The target is a bacterial barstar (barnase inhibitor) domain-containing protein.

Target sequence: MKRKEITINGDNFNDADGFRNEINRVLTIGEGSTWMTWYNLDAFNDFLHGGFGVHEYGEPIKLIWENANKSKNVLGHKAATSYYENILKRCHPKNRTKLNELLENAKQEKGDTLFDIIIHIIKEHEDIELLLR

Starting antibody Fv, numbered sequentially along each chain: VH: EVQLVQSGAEVKKPGESLKISCKGSGYLFILLQMGWVRQMPGKGLEWMGLIFFGDSDTEYSPSFQGQVTISADKSITTAYLQWSSLKASDTAMYYCARYGEDYSKGLVSWGQGTLVTVSS VL: DIVMTQTPLSSPVTLGQPASISCRSSQSLVDDDGYTLLSWLQQRPGQPPRLLIYEASNRASGVPDRFSGSGAGTDFTLKISRVEAEDVGVYYCMQTDYDPHTFGGGTKVEIK

The two are predicted to dock like this:
């Protein structure tokens, strides 16, 4: 079955905010910036399902990530640190202890990078074929 | 449209045990909460309880305390709802639903439901 | 337990006309940080519920702008500015400020 191809271009961003903008550009038609904060991956997960003007909800796609090695570097542990700091502001109080542990690991360049977290999310979508270039 | 995958429909007799499952994604699920919601035929939604994947702590609605067991296997990001002895009044649709990373968002993602039918 | 009271029970609406659904909680739903922990869910026939509105007034991702939420404290309203055929279903309010979390009784929206 031929899948619609959607390209994330790693050359278009140098940090997590730039990544958010690239996702808004490729997965939405003009509405993504008000729907997604970089620090809320629920919205990113929703965009992957579709229904925001680029692919239909549940439509199988091929997601091509150009220059993924650059993206690994720019979405590293520093970006993960910012992500954990942000979700600590609004998470359930019972999750704060575990999130603080993840935050401290990220500050020491340990544990998952933000790139790792994003890739895990994409890979849980059975309708998405991911290709890293 | 469903992000959470629940186990299939069940037809059981009173007194039998049952364990149904809800598989979520593996990315940051250990930081989130999974709720269980009952919908009896033709009725509204009833909150049964939730589990925190991070420490397996559970909270139950008083109406369901002692009636069911909520548990999880975080290695496969799966939550469970379990009865030791089913009653005909347990016939219902059972949904799992995930709380958002922001706790103020409530139940942001829902499973497709598991229909449980308990009859003689 | 926080009681969530929805009105009306049934709302038959002419296609293209507005609908308004009320939800009242037995206690204020503002948490320690000032957030209102009230959401609105839509359940279309034969489908699981889906989130429409969170924090009383914020639309969830992918929800059309004809849906709007308002209210504070104990009184909340969901409005559909122009009802479409796909809006048929049951709408629930839900509070997550107090344990146990509780739902309203539901409001059925249908085309007359």
């Amino acid at each position: 079955m031929k899948r619609k191809e959607i390209t994330i271009n790693g050359d278009n961003f140098n940090d997590a905010d730039g990544f958010r903008n690239e996702i808004n550009r490729v997965l939405t038609i003009g509405e993504g910036s008000t729907w997604m904060t970089w620090y809320n991956l629920d919205a990113f997960n929703d965009f992957l399902h579709g229904g925001f003007g680029v692919h239909e909800y549940g439509e199988p796609i091929k997601l091509i990530w150009e220059n993924a090695n650059k993206s690994k570097n720019v979405l590293g542990h520093k970006a993960a640190t910012s992500y954990y700091e942000n979700i600590l502001k609004r998470c359930h109080p019972k999750n704060r202890t575990k999130l603080n542990e993840l935050l401290e690991n990220a500050k020491q360049e340990k544990g998952d990078t933000l790139f790792d977290i994003i890739i895990h999310i994409i890979k849980e979508h059975e309708d998405i074929e991911l290709l890293l270039r | 449209e469903v992000q959470l995958v629940q186990s299939g429909a069940e037809v059981k007799k009173p007194g039998e045990s049952l364990k149904i499952s809800c598989k979520g994604s593996g990315y940051l699920f250990i930081l989130l909460q999974m709720g269980w919601v009952r919908q009896m035929p033709g009725k509204g939604l009833e909150w049964m309880g939730l589990i925190f994947f991070g420490d397996s702590d559970t909270e139950y609605s008083p109406s369901f305390q002692g009636q069911v067991t909520i548990s999880a296997d975080k290695s496969i990001t799966t939550a469970y709802l379990q009865w030791s002895s089913l009653k005909a009044s347990d016939t219902a649709m059972y949904y799992c639903a995930r709380y958002g990373e922001d706790y103020s968002k409530g139940l942001v993602s829902w499973g497709q439901g598991t229909l449980v039918t308990v009859s003689s | 337990d926080i009681v969530m009271t929805q009105t009306p029970l049934s709302s038959p609406v002419t296609l293209g006309q507005p609908a308004s659904i009320s939800c009242r909680s037995s206690q204020s739903l503002v948490d320690d940080d000032g957030y209102t922990l009230l959401s609105w869910l839509q359940q279309r026939p034969g489908q699981p519920p889906r989130l429409l509105i969170y924090e009383a007034s914020n639309r969830a991702s992918g929800v059309p702008d004809r849906f709007s939420g308002s209210g504070a404290g104990t009184d909340f309203t969901l409005k559909i500015s122009r009802v479409e055929a796909e809006d048929v279903g049951v709408y629930y309010c839900m509070q997550t400020d107090y344990d146990p979390h509780t739902f309203g009784g539901g409001t059925k929206v249908e085309i007359k």

All structures and binding effects here are computed predictions, not experimental findings.

The first design combines heavy G54H with light R59Y, and modelling places it above the starting antibody. In CDR-H2, glycine makes no lasting contact, whereas histidine hydrogen-bonds to target N95 and the backbone of target K94. Heavy E59 also gains a salt bridge to that lysine. Light position 59 stays off the target, so the histidine is the likelier contributor, though it is not tested alone. Both substitutions enter the template, the best design so far, on which the next is built.

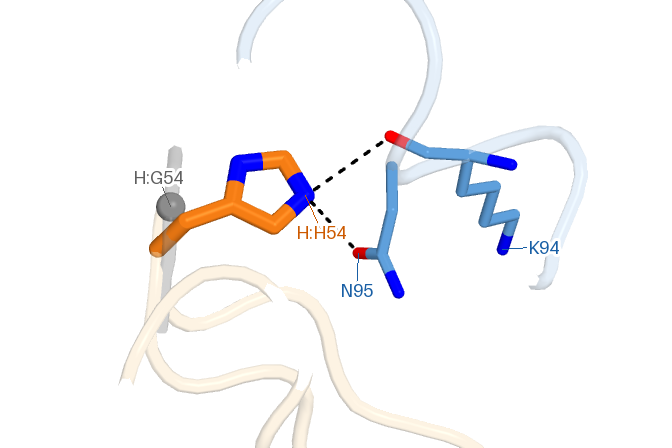
Heavy G54H beside target K94 and N95, with the old side chain gray, the new one orange and target residues blue. Each close-up shows one of several predicted models, with close polar atoms joined by dashes; some don't hold up in repeat predictions, and the text doesn't count them.

Heavy Q33S with heavy F52G is predicted to compromise affinity. The glutamine in CDR-H1 hydrogen-bonds to target N95, and the phenylalanine in CDR-H2 rests against target H92 and K94. Neither replacement keeps these contacts, presumably for lack of reach, and the template is unchanged.

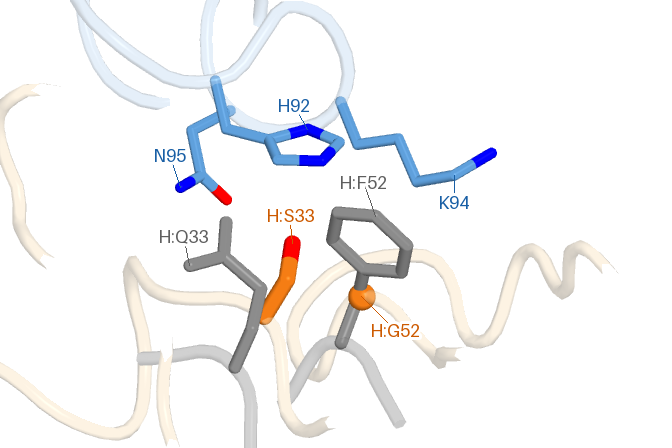
Heavy F52G and Q33S near target H92, K94 and N95.

The predicted effect of heavy Y27F and R98Y is reduced target engagement. Without its hydroxyl, heavy residue 27 loses a hydrogen bond to target D112, and it leaves target I117 while still touching H120. In CDR-H3, tyrosine cannot replace the arginine's salt bridge to target D42. Either loss could account for the result.

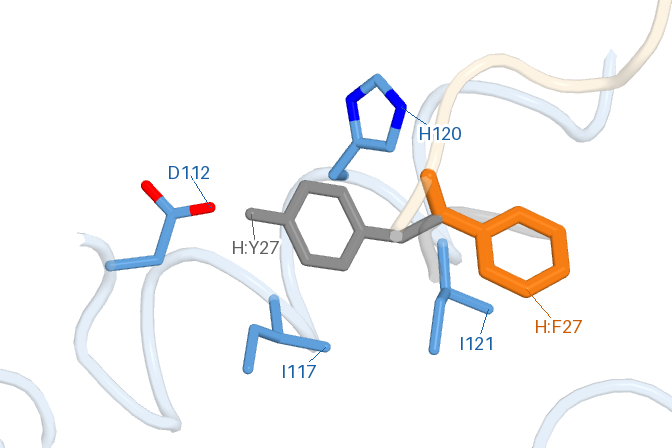
Heavy Y27F with target D112, I117, H120 and I121.

With heavy G26N, heavy D102R and light Y54S, computed binding comes out weaker than for the template. The aspartate in CDR-H3 forms a salt bridge with target R90, so arginine there probably turns attraction into repulsion. Heavy N26 adds a backbone hydrogen bond to target E124, while light framework position 54 has no persistent contact before or after.

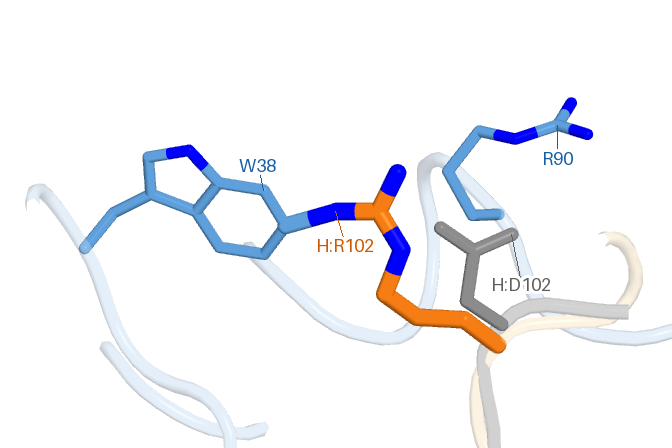
Heavy D102R beside target W38 and R90.

Pairing heavy Y103E with light E55I is expected to disfavor complex formation. Heavy residue 103 keeps its backbone hydrogen bond to target R90, but no longer lies against R90 or C91. Isoleucine in CDR-L2 removes a salt bridge to the same arginine, and light Y35 loses its hydrogen bond to it. The cost plausibly comes from this general loosening around target R90.

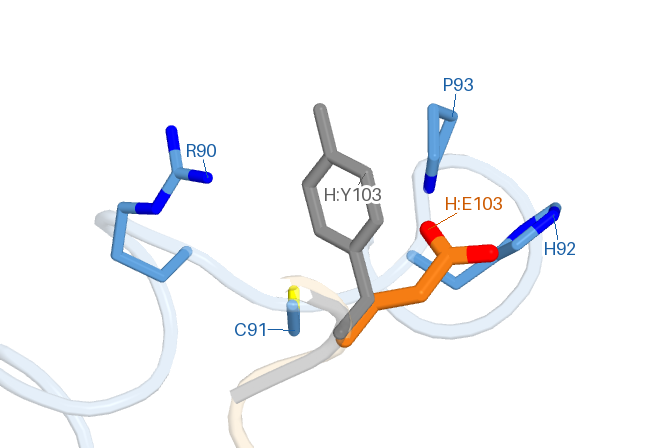
Heavy Y103E along target R90, C91, H92 and P93.

For heavy I30L and R98N, the prediction is a setback. Leucine in CDR-H1 fails to keep the isoleucine's contact with target K98, and the short, neutral asparagine gives up the salt bridge to target D42. Both replacements of heavy R98 thus accompany a decline, which suggests that its charge matters, although neither is tested alone.

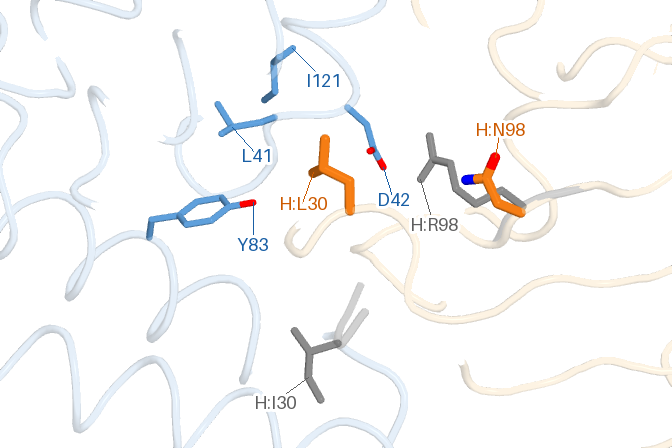
Heavy I30L and R98N near target L41, D42, Y83 and I121, with the old binder laid onto the new pose.

Modelling heavy F52A with heavy K105G places the design below the template. Alanine still touches target K94 but not H92, and glycine removes the lysine's glancing contact with target N40. Elsewhere, heavy L50 meets target K94 and heavy Y103 meets target P93, while packing is lost between heavy E101 and target D42, and between light S61 and target F52. These mixed changes point to no single cause.

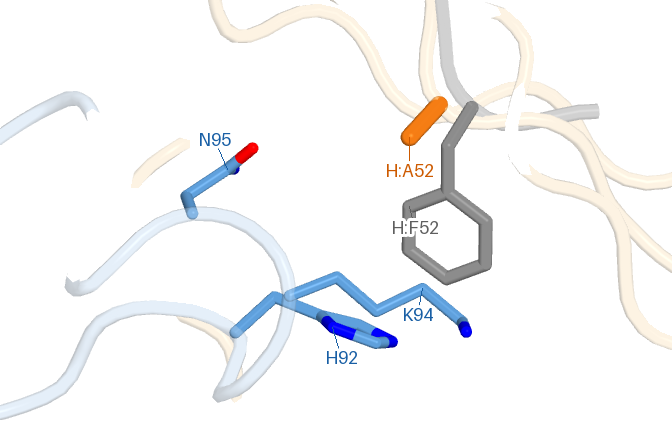
Heavy F52A with target H92, K94 and N95.

Heavy D102L and Y103F together are predicted to lower affinity. Leucine lies against target R90 but cannot pair with its charge. Phenylalanine retains the backbone bond to that arginine and the contact with target H92, but sheds the tyrosine's other packing. Heavy S104 also loses its hydrogen bond to target R90, so the loop seems to surrender polar contacts for nothing in return.

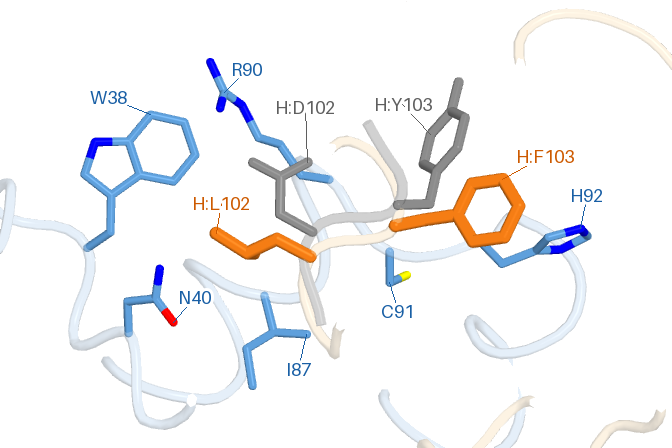
Heavy Y103F and D102L among target N40, I87, R90, C91 and H92.

The modelled effect of heavy F52S and D102Y is improved target engagement. Tyrosine gives up the salt bridge but spans target N40 and R90, and an aromatic face suits their flat amide and guanidinium groups. Serine keeps contact with target K94 and releases H92, which heavy Y99 now touches. Heavy L50 and Y103 gain packing, while heavy H54 loses its bond to target N95, heavy E59 its salt bridge and heavy E101 its packing against target D42. Since the other small residues at heavy 52 appear in weaker designs, the tyrosine may be the source of the gain, but nothing isolates it. Both substitutions join the template.

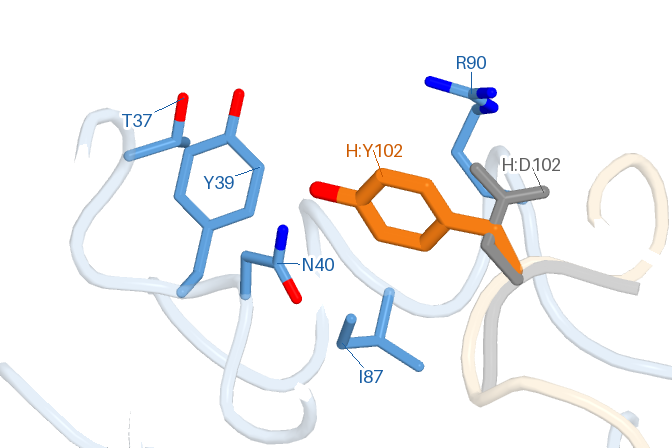
Heavy D102Y with target T37, Y39, N40, I87 and R90.

With heavy L31F and Y102R, predicted binding comes out far weaker than for the new template. Arginine abandons target N40 and again sets a positive charge beside target R90. In CDR-H1, phenylalanine keeps the backbone bond to target N95 but shifts its packing from N95 and L99 to L99 and L102. Heavy E101 also parts from target I87. Repulsion is a reasonable explanation, though the added bulk may contribute.

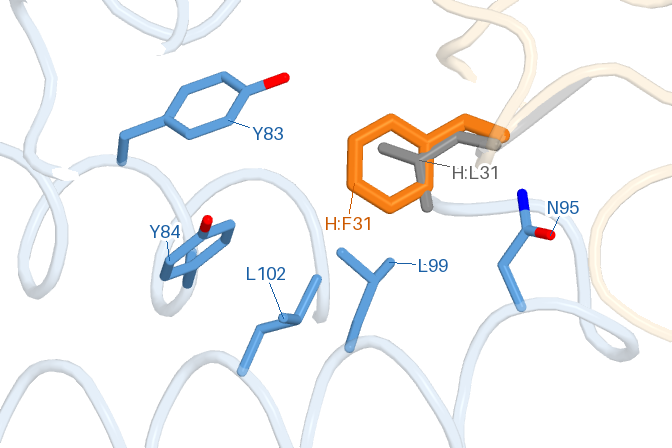
Heavy L31F among target Y83, Y84, N95, L99 and L102.

Heavy G26D with L31V is expected to disfavor complex formation. Aspartate loses the glycine's backbone bond to target N45 and brings a negative charge close to target E124. Valine, shorter than leucine, loses hold of target N95 and L99. Heavy S52 and Y99 lose contacts too, and new hydrogen bonds from heavy Y102 apparently do not compensate.

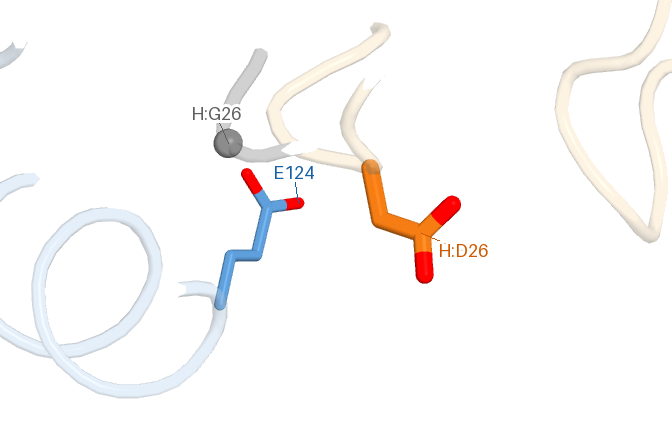
Heavy G26D beside target E124, with the old binder laid onto the new pose.

Heavy L50I with light Y35D amounts to a predicted setback. In CDR-H2, isoleucine exchanges contact with target K94 for contact with H92. In CDR-L1, aspartate might seem a natural partner for target R90, yet it makes no stable contact where the tyrosine lay against that arginine. Reach may matter more than charge at this position.

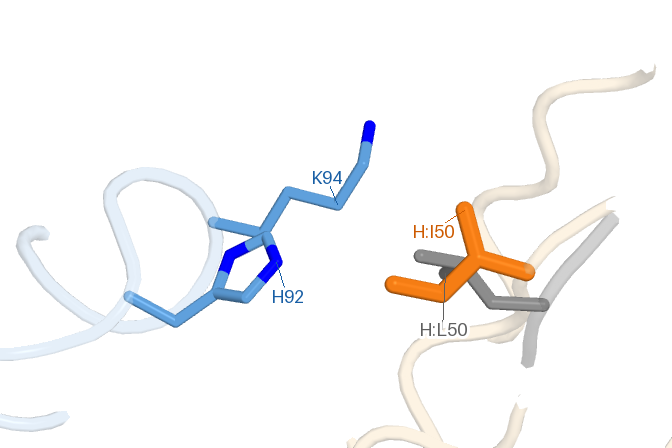
Heavy L50I near target H92 and K94.

Modelling puts heavy E101A with Y102S far below the template. The glutamate in CDR-H3 hydrogen-bonds to target Y83 and to the backbone of target L41 and D42, and it touches target I87. Alanine retains only the bond made through its own backbone. Serine merely grazes target D42 and R90, so two neighboring side chains lose most of their hold at once, which probably explains the size of the drop.

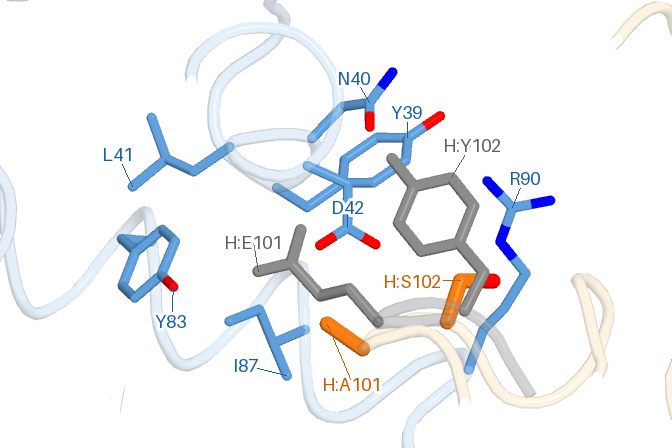
Heavy E101A and Y102S with target N40, L41, D42, Y83, I87 and R90.

Heavy E101K, Y102F and S104G are predicted to compromise affinity severely. Lysine replaces the glutamate's hydrogen bonds with a salt bridge to target D42, while heavy R98 loses its own bridge to that residue. Phenylalanine preserves the ring contacts and adds target I87, and glycine drops a hydrogen bond to target R90. The glutamate's network appears to be worth more than relief from its like-charged neighbor.

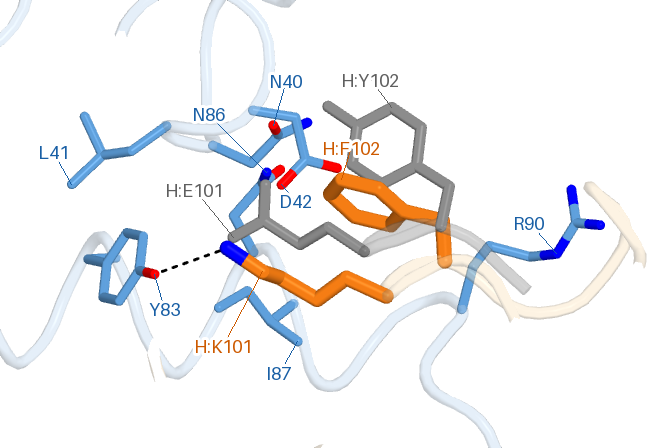
Heavy E101K and Y102F with target N40, L41, D42, Y83, I87 and R90.

The computed effect of heavy Y103K, S104G and V108L, all in CDR-H3, is improved target engagement. Lysine leaves target H92 but keeps the backbone bond to R90 and the contact with P93. Glycine again forfeits the serine's hydrogen bond, while leucine reaches target D42, which valine does not. Heavy Y27, E101 and Y102 gain packing against target I121, D42 and Y39, respectively, although heavy G26 and H54 each lose a contact. The loop may simply settle better as a whole, and all three substitutions enter the template.

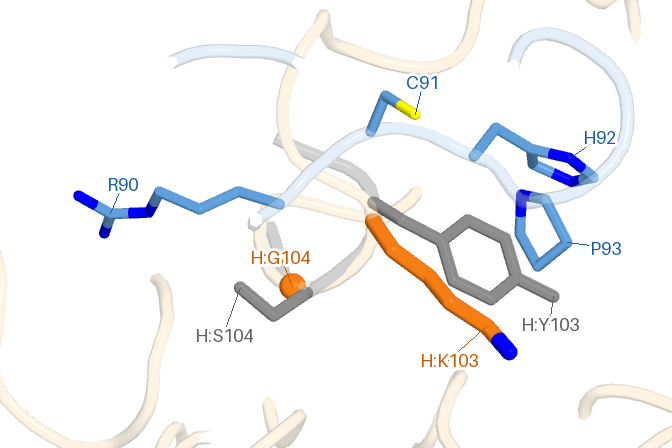
Heavy Y103K and S104G along target R90, C91, H92 and P93.

With heavy H54M and E101V, modelled binding comes out far weaker than for the template. Methionine trades the hydrogen bond to the backbone of target K94 for contact with target K98. Valine cannot make the glutamate's side-chain hydrogen bonds, and heavy K105 loses its links to target N40 and D42. As with alanine and lysine at heavy 101, the missing carboxylate is the likeliest cause.

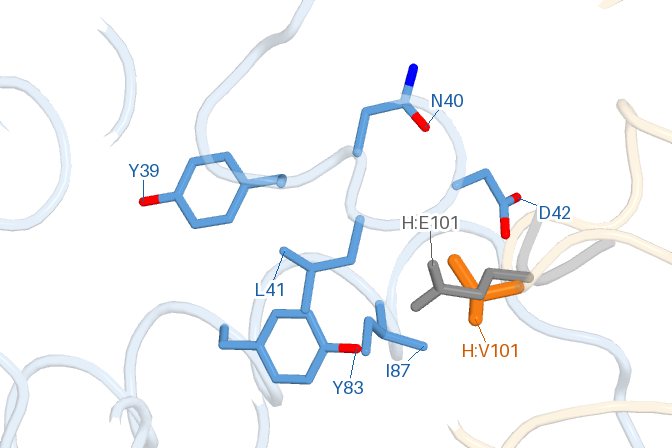
Heavy E101V among target Y39, N40, L41, D42, Y83 and I87.

The best design overall carries heavy F52S, G54H, D102Y, Y103K, S104G and V108L, together with light R59Y. It is predicted to bind far better than the starting antibody, and its interface is modelled with confidence.

Its sequence is: VH: EVQLVQSGAEVKKPGESLKISCKGSGYLFILLQMGWVRQMPGKGLEWMGLISFHDSDTEYSPSFQGQVTISADKSITTAYLQWSSLKASDTAMYYCARYGEYKGKGLLSWGQGTLVTVSS VL: DIVMTQTPLSSPVTLGQPASISCRSSQSLVDDDGYTLLSWLQQRPGQPPRLLIYEASNYASGVPDRFSGSGAGTDFTLKISRVEAEDVGVYYCMQTDYDPHTFGGGTKVEIK

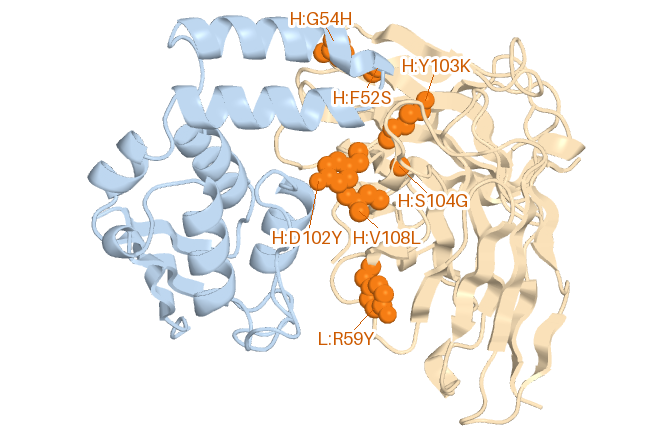
The whole final complex, with the target pale blue, the binder pale orange and side chains that differ from the start as orange spheres.

The predictions favor an interface centered on CDR-H3, although every design changes several residues, so individual roles remain inferences. Heavy 101 is best kept as glutamate, bonding to target Y83 and the backbone of target L41 and D42. Heavy 102 suits a tyrosine lying across target N40 and R90. Positive side chains at heavy 98 and 105 pair with target D42, and leucine at heavy 108 rests against it. Heavy 103 holds target R90 through its backbone and accepts lysine, while light Y35 and E55 offer that arginine a ring and a countercharge. Around target K94, N95 and L99, the favored residues are leucine at heavy 31, glutamine at heavy 33 and histidine at heavy 54.

The predictions argue most strongly against replacing heavy E101. They also discourage a positive charge at heavy 102, a negative one at heavy 26, and removal of the salt bridges made by heavy R98 and light E55. A small residue at heavy 52 is favored only in the combination of serine there with tyrosine at heavy 102.